# A minibinder at the tryptophan face of a hexapeptide transferase

A loop tryptophan, with small residues on one side and hydrophobic ones nearby, marks this site on a hexapeptide-family transferase from Bacillota. Nothing here was measured: structures and outcomes alike are computed predictions.

Target sequence: MRLNKKLSIYLNFIFRNIPIHMVFLITSLFPNHLYTNLIRGFLIKPFIGSSGKKLQIAPLVTINSPENLHVGNNCYISHNVYINAKGKIILDDYVIIGPMSVLATTNHIFENGVVKNKGISKPIHIKKGTWCASHVVVTSGITIGEGSLVAAGSVVTKNVENNIIVGGVPAKFISTNDNIS

Starting binder: MDFSAFGPFSEEQAEALAKAIIKAIKKTKDPDTKQYLRATLLELLAEYPGGEKFVKKYLKELEEIS

Backbone model:
Amino acid sequence: MRLNKKLSIYLNFIFRNIPIHMVFLITSLFPNHLYTNLIRGFLIKPFIGSSGKKLQIAPLVTINSPENLHVGNNCYISHNVYINAKGKIILDDYVIIGPMSVLATTNHIFENGVVKNKGISKPIHIKKGTWCASHVVVTSGITIGEGSLVAAGSVVTKNVENNIIVGGVPAKFISTNDNIS
Amino acid sequence: MDFSAFGPFSEEQAEALAKAIIKAIKKTKDPDTKQYLRATLLELLAEYPGGEKFVKKYLKELEEIS
Repeated sequence: MRLNKKLSIYLNFIFRNIPIHMVFLITSLFPNHLYTNLIRGFLIKPFIGSSGKKLQIAPLVTINSPENLHVGNNCYISHNVYINAKGKIILDDYVIIGPMSVLATTNHIFENGVVKNKGISKPIHIKKGTWCASHVVVTSGITIGEGSLVAAGSVVTKNVENNIIVGGVPAKFISTNDNIS
Repeated sequence: MDFSAFGPFSEEQAEALAKAIIKAIKKTKDPDTKQYLRATLLELLAEYPGGEKFVKKYLKELEEIS
């Protein structure tokens, strides 16, 4: 590992991961509530890649590689969401991530039938106004189009077009999302 | 501080999404797909503000898909 990369990992741990952890710890004294979620979002804003206005973060969210997490305006990340942003995650304006969902930008490599502690990271991009419901898994390299809905319990393994409803394991087209204004 | 506002959806957004999900449930023939949509509707109505008003307003339509 190059010295520059070692230093970057160390600095990110001290100046991003630790402060985010402390914010989440302190704010855990308050329930899942509009004002607490806005305070939590506001306080972690300096420690993630970028943030727009009015970010809401509910309790028990985990953010790995926060330097690579970019959120737009009015994003909502519900309770118990797991975010692995190693491959970069972009949430555009008005994106809502439902409770207990997983955004994972890394796939582990298998060699000789054994999972290895290394992997390939590919970005996730969730476009404006899309709602991922509860217990959704978005896998590495996925783009989800504008104004779409990923039904609860789904695993997204392919890109999702604009203005549709998808669902299932794997997620497949269900219908158009007709109430997008 | 406004304690009446909970969650990410306005009442108008929640109503529009609920209607879209109900329409998708009625349109879908596959029972497994219906269940994914029912779970999504339940989340919208139970976990976010506005859902209680929608249940009251649209009780008959909700009974049709239950």

The 66-residue binder initially meets target Trp131 with Phe9 from its N-terminal loop, Leu17 from helix 1, and Thr40, Glu43 and Leu44 from helix 2. Edits always name binder residues, and each mutant is made from and compared with the best design so far, the current lead.

## Around Trp131 and the glycine loops

Provided Leu17Arg+Ile21Phe+Glu43Gln is present, the binder's hold is predicted to loosen greatly. No reliable pose emerges. Leu17 and Ile21 lie against target Trp131 and Leu149 in the lead, while Glu43 hydrogen-bonds to target Ser134. Added charge, added bulk or a weaker acceptor could each be responsible.

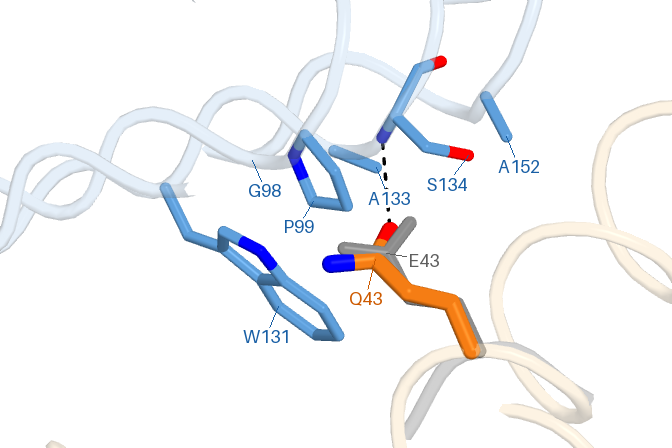
Glu43Gln near target Trp131, Ala133 and Ser134, with the old side chain gray, the new one orange and target residues blue. These views use one predicted model apiece and draw its polar contacts as dashes; a bond that most other predictions lack is treated as absent in the text.

Carrying Phe9His+Lys19Arg+Leu44Ile, the binder is expected to attach less firmly, and its placement is uncertain. Lys19 has no stable contact to lose. Histidine, however, brings polarity to where Phe9 covers target Ile96 and Trp131, and isoleucine reshapes Leu44's contact with that tryptophan.

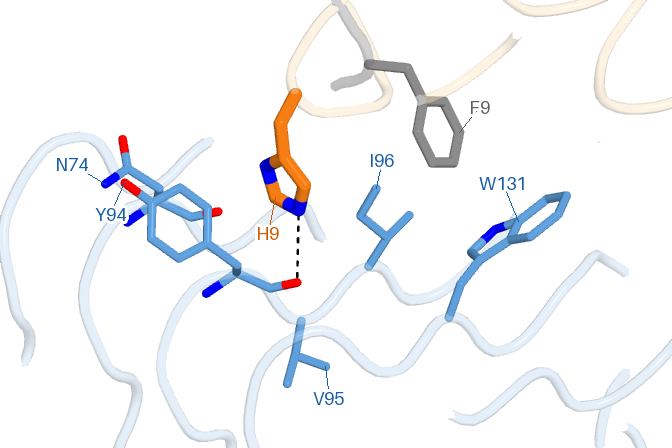
Phe9His beside target Tyr94, Ile96 and Trp131.

When Lys23Arg+Tyr36Arg enters the binder, predicted affinity rises, and this mutant becomes the current lead. Arg23 keeps the salt bridge to target Asp178. Arg36 still rests on target Gly168, but hydrogen-bonds to the Gly153 backbone where tyrosine only packed. Glycines leave backbone accessible to a long donor, which may explain the gain, although neither edit is isolated.

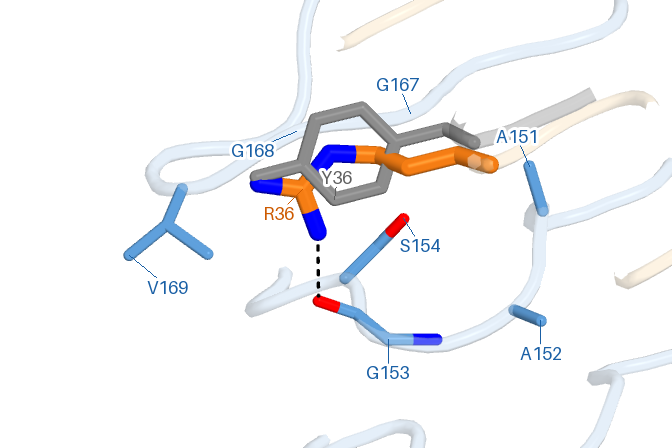
Tyr36Arg beside target Gly153 and Gly168.

Ile21Gln+Thr28Val+Glu43Tyr signals a possible large loss of predicted affinity, with no dependable pose. Thr28 only grazes target Ile174. More plausibly, glutamine is too polar for target Leu149, or tyrosine cannot reproduce Glu43's bonds to Ser134.

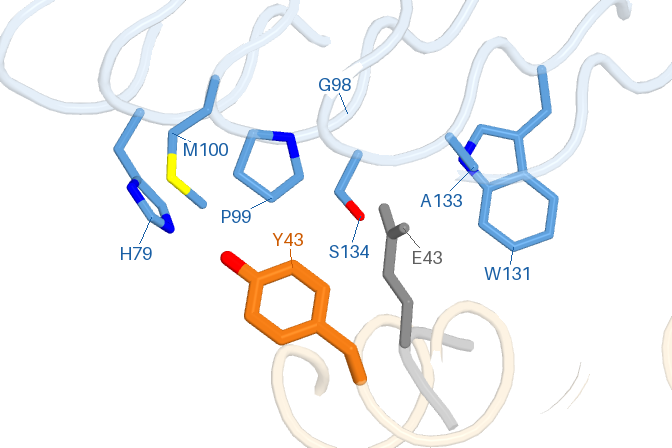
Glu43Tyr, laid onto the earlier design's pose, near target Trp131, Ala133 and Ser134.

With Leu17Ser+Arg36Val+Leu44Tyr present, the modelled hold loosens sharply, and the binder cannot be placed with confidence. Serine shortens Leu17, which in this lead touches target Asn179. Valine has no side-chain donor for target Gly153, and tyrosine may crowd Trp131.

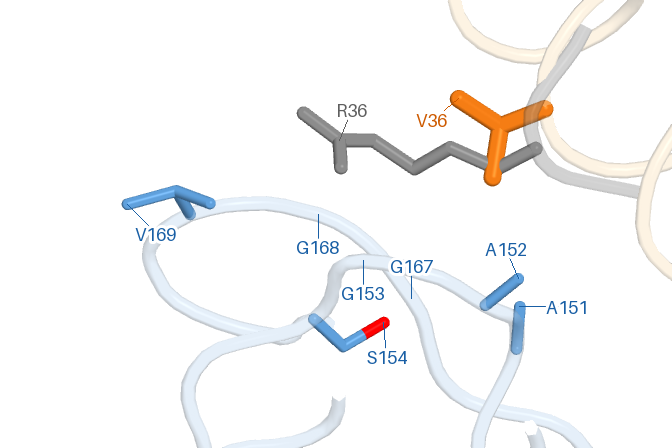
Arg36Val near target Gly153 and Gly168.

## The N-terminal loop and neighboring helices

Carrying Pro8Val+Gln13Gly+Tyr48Leu, the binder is predicted to attach less firmly. Val8 keeps target Ile96 but trades Tyr76 for Tyr94, and Leu48 loses tyrosine's glancing contacts around Trp131. Binder Phe6 moves onto target Ile96 and Trp131 as Phe9 leaves the tryptophan. Position 13 makes no lasting contact either way, though glycine might weaken helix 1.

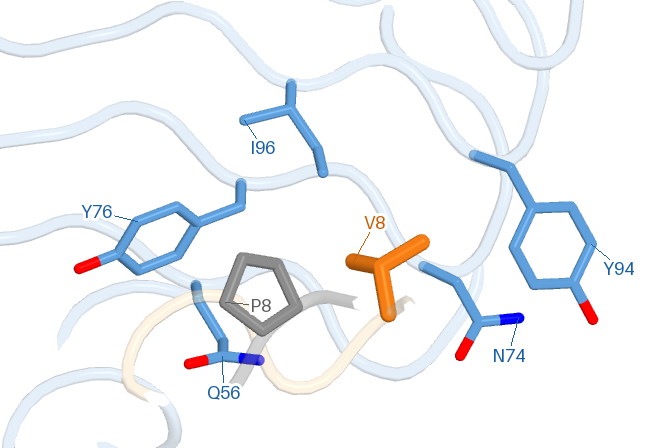
Pro8Val among target Tyr76, Tyr94 and Ile96.

When Phe3Glu+Phe9Val+Glu43Leu is introduced, computed affinity falls steeply and no convincing pose remains. Glutamate puts charge where Phe3 meets target Leu34 and Tyr35. Valine may be too short to span target Ile96 and Trp131, and leucine's side chain cannot hydrogen-bond to Ser134.

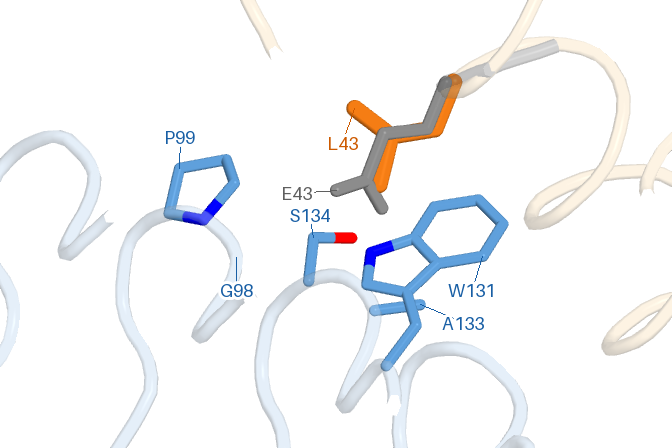
Glu43Leu near target Trp131, Ala133 and Ser134.

For Ala24Pro+Arg36Gln+Leu44Phe, the prediction warns of a large affinity loss, without settling on a pose. Ala24 merely brushes the target around Ile165, but proline could disrupt helix 1. Glutamine has less reach toward target Gly153, and phenylalanine adds bulk against Trp131.

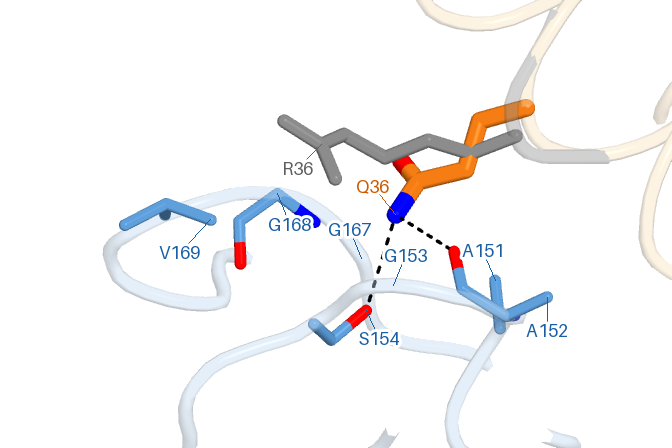
Arg36Gln near target Gly153 and Gly168.

Provided Pro8Val+Ser10Pro+Leu17Phe is present, the hold is expected to tighten, and this mutant takes over as the current lead. Phe17 spans target Trp131, Leu149 and Asn177, where leucine touched Asn179. Pro10 adds a contact with target Tyr94, while Val8 retains Tyr76 and Ile96. Binder Gln13, Ala20 and Ile21 also engage the target's Gly129 backbone, Asn177 and Trp131, respectively. The ring plausibly fills a hydrophobic gap, but the gain belongs to the combination.

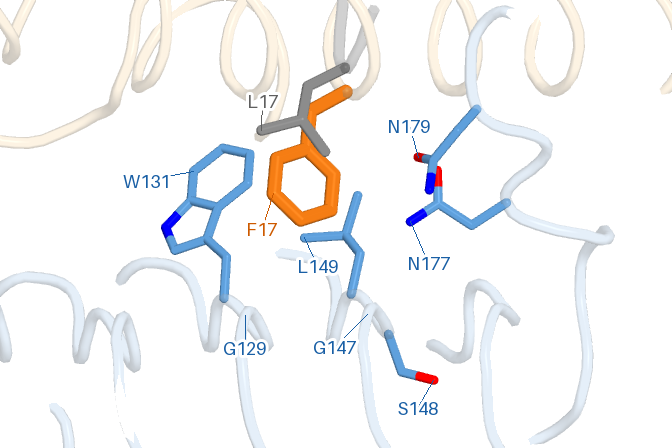
Leu17Phe among target Trp131, Leu149, Asn177 and Asn179.

## Helix 1 and the Leu149 surface

Carrying Phe3Tyr+Val8Leu+Phe17Val+Arg23Trp, the binder is modelled as attaching far less firmly, with its position unresolved. Phe3 is peripheral, while leucine enlarges the side chain against target Tyr76 and Ile96. Valine probably cannot cover Phe17's footprint on target Trp131 and Leu149, and tryptophan replaces an arginine now bonded to the target's Asp178 backbone.

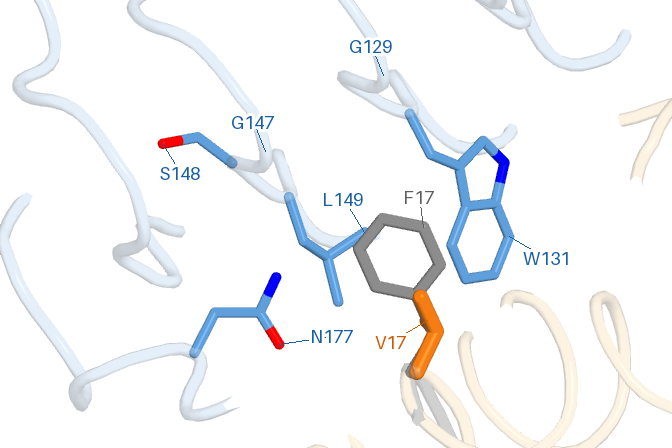
Phe17Val, laid onto the earlier design's pose, near target Trp131, Leu149 and Asn177.

When Phe17Trp+Arg23His+Arg36Leu+Glu43Asp goes into the binder, predicted affinity drops greatly. Trp17 keeps phenylalanine's partners and adds target Ser148, but His23 scarcely reaches Asp178. Leu36 forfeits backbone hydrogen bonds to target Ala152 and Gly153. Asp43 still bonds to target Ser134 yet leaves Trp131 and Ala133, suggesting that glutamate's length matters. The contacts gained by binder Pro10, Gln13 and Ala20 also disappear.

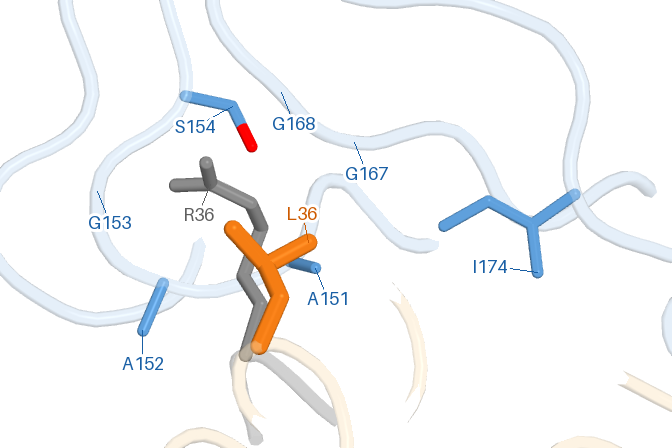
Arg36Leu beside target Ala151, Ala152, Gly153 and Gly167.

Ala20Met+Tyr48Leu points to a possible large loss in modelled affinity. Met20 adds target Leu149 and Ile165 to alanine's contact with Asn177, and binder Phe3 picks up target His33. Leu48, however, gives up tyrosine's packing on target Trp131. The extra contacts evidently do not compensate, and methionine may itself be too bulky here.

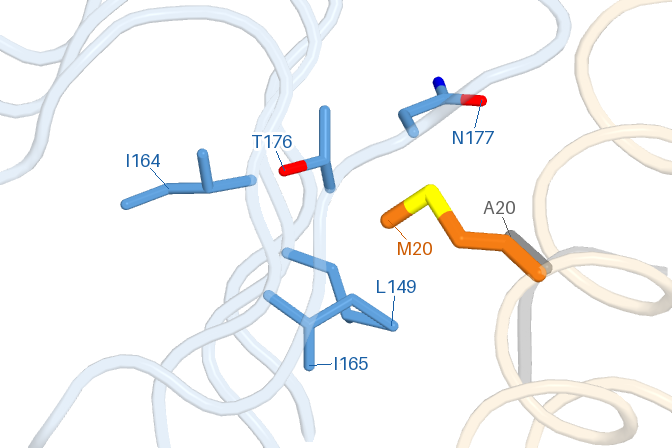
Ala20Met near target Leu149, Ile165 and Asn177.

## Helix 2 and the interface rim

With Phe9Met+Ala20Met+Thr40Ser present, the predicted hold loosens. Met9 preserves packing on target Ile96 and Trp131, and Met20 reaches Ile165 alongside Asn177. Ser40 keeps the hydrogen bond to the target's Ala152 backbone but, lacking threonine's methyl group, loses Trp131, Leu149 and Ala151. Binder Arg36 also withdraws from target Ala151 and Ala152.

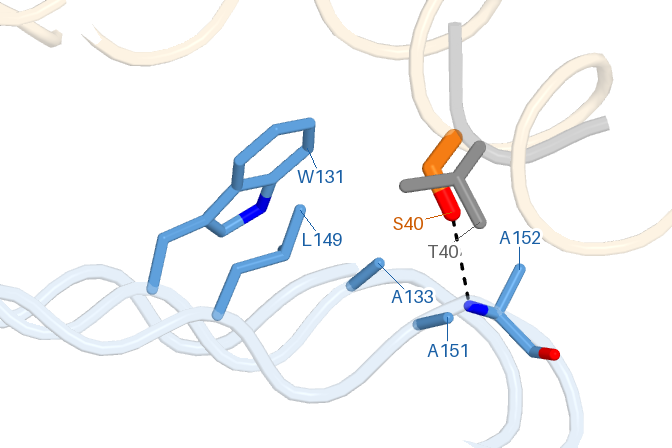
Thr40Ser near target Trp131, Leu149, Ala151 and Ala152.

Carrying Phe6His+Lys19Met, the binder is expected to attach less firmly. Phe6 rests on target Leu34 and Lys19 on target Ile180, and neither replacement keeps a stable contact. These outer positions therefore seem to contribute, though their shares cannot be separated.

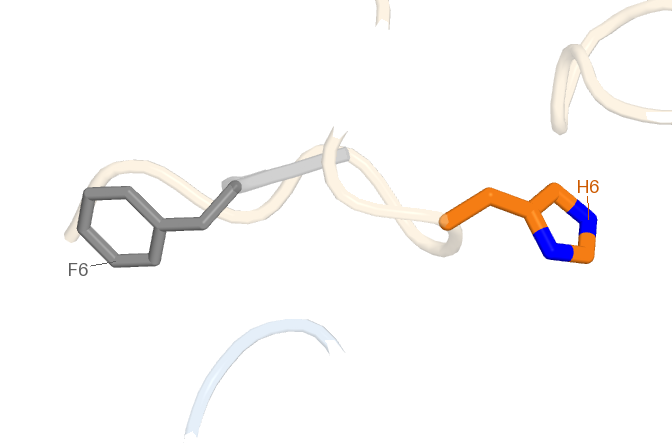
Phe6His, with the old binder laid onto the new pose and no target residue close enough to be drawn.

When Phe9Met+Thr40Ser+Pro49Val+Val55Thr is introduced, computed affinity rises, making this mutant the current lead. Met9 again covers target Ile96 and Trp131, and Ser40 keeps only its bond to Ala152, while binder Arg36 sheds some packing. Positions 49 and 55 have no stable target contact before or after, so contacts do not explain the gain. Since Phe9Met+Thr40Ser fared worse alongside Ala20Met, either that methionine is costly or the two remote edits help, perhaps through the binder's fold.

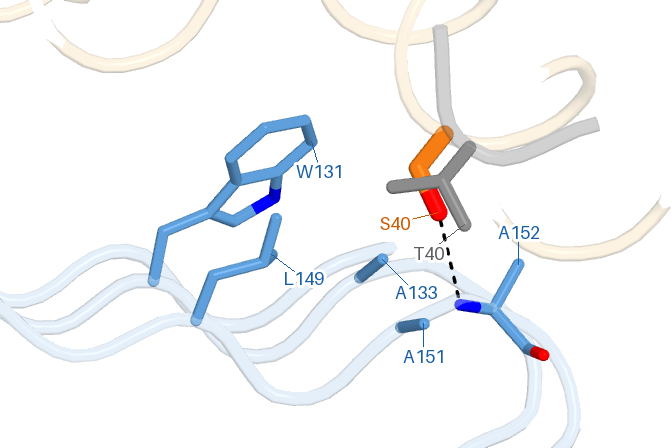
Thr40Ser beside target Trp131, Ala151 and Ala152.

Phe3Asn+Met9Leu+Ala20His+Ser40Tyr raises the prospect of a large fall in predicted affinity, and yields no trustworthy pose. Phe3 has no stable contact in this lead, and leucine stays hydrophobic where Met9 meets target Ile96 and Trp131. Crowding seems likelier, since rings replace small residues facing target Asn177 and Ala152.

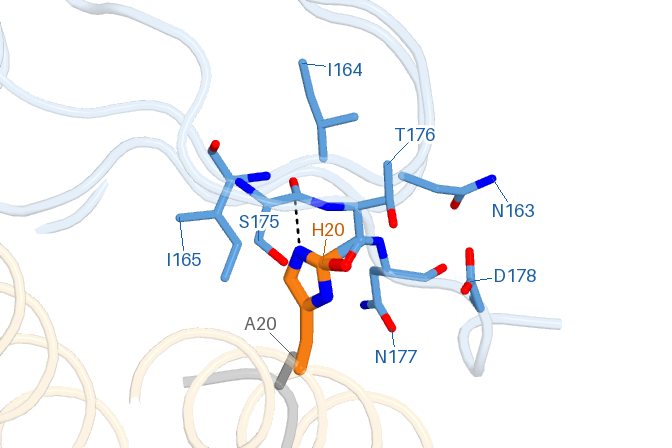
Ala20His near target Ile165, Thr176 and Asn177.

## What the target asks of a binder

The best design overall carries Pro8Val+Phe9Met+Ser10Pro+Leu17Phe+Lys23Arg+Tyr36Arg+Thr40Ser+Pro49Val+Val55Thr. Its predicted binding is far better than the starting binder's, and its interface is modelled with confidence.

Final binder: MDFSAFGVMPEEQAEAFAKAIIRAIKKTKDPDTKQRLRASLLELLAEYVGGEKFTKKYLKELEEIS

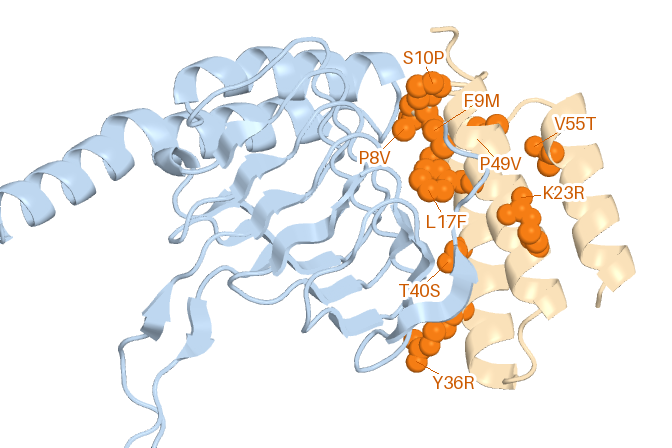
The whole final complex, with the target pale blue, the binder pale orange and side chains that differ from the start as orange spheres.

The predictions favor a hydrophobic collar around target Trp131, formed by binder Met9 or Phe9, Phe17, Ile21, Leu44 and Tyr48. Binder Val8 and Pro10 extend it over target Tyr76, Ile96 and Tyr94, while Thr33 and Leu37 cover target Ile174.

They also favor polar side chains of suitable reach: Glu43 for target Ser134, Arg36 for the target's Gly153 backbone, a small hydroxyl-bearing residue at 40 for its Ala152 backbone, and Gln13 for its Tyr94 and Gly129 backbone. Position 20 appears best left as alanine.

Changes to avoid include polar residues in the collar, bulk at 20 or 40, loss of the rings at 6, 17 or 48, and replacement of Arg36, Glu43 or Leu44. Because every mutant combines edits, these preferences remain inferences about individual positions.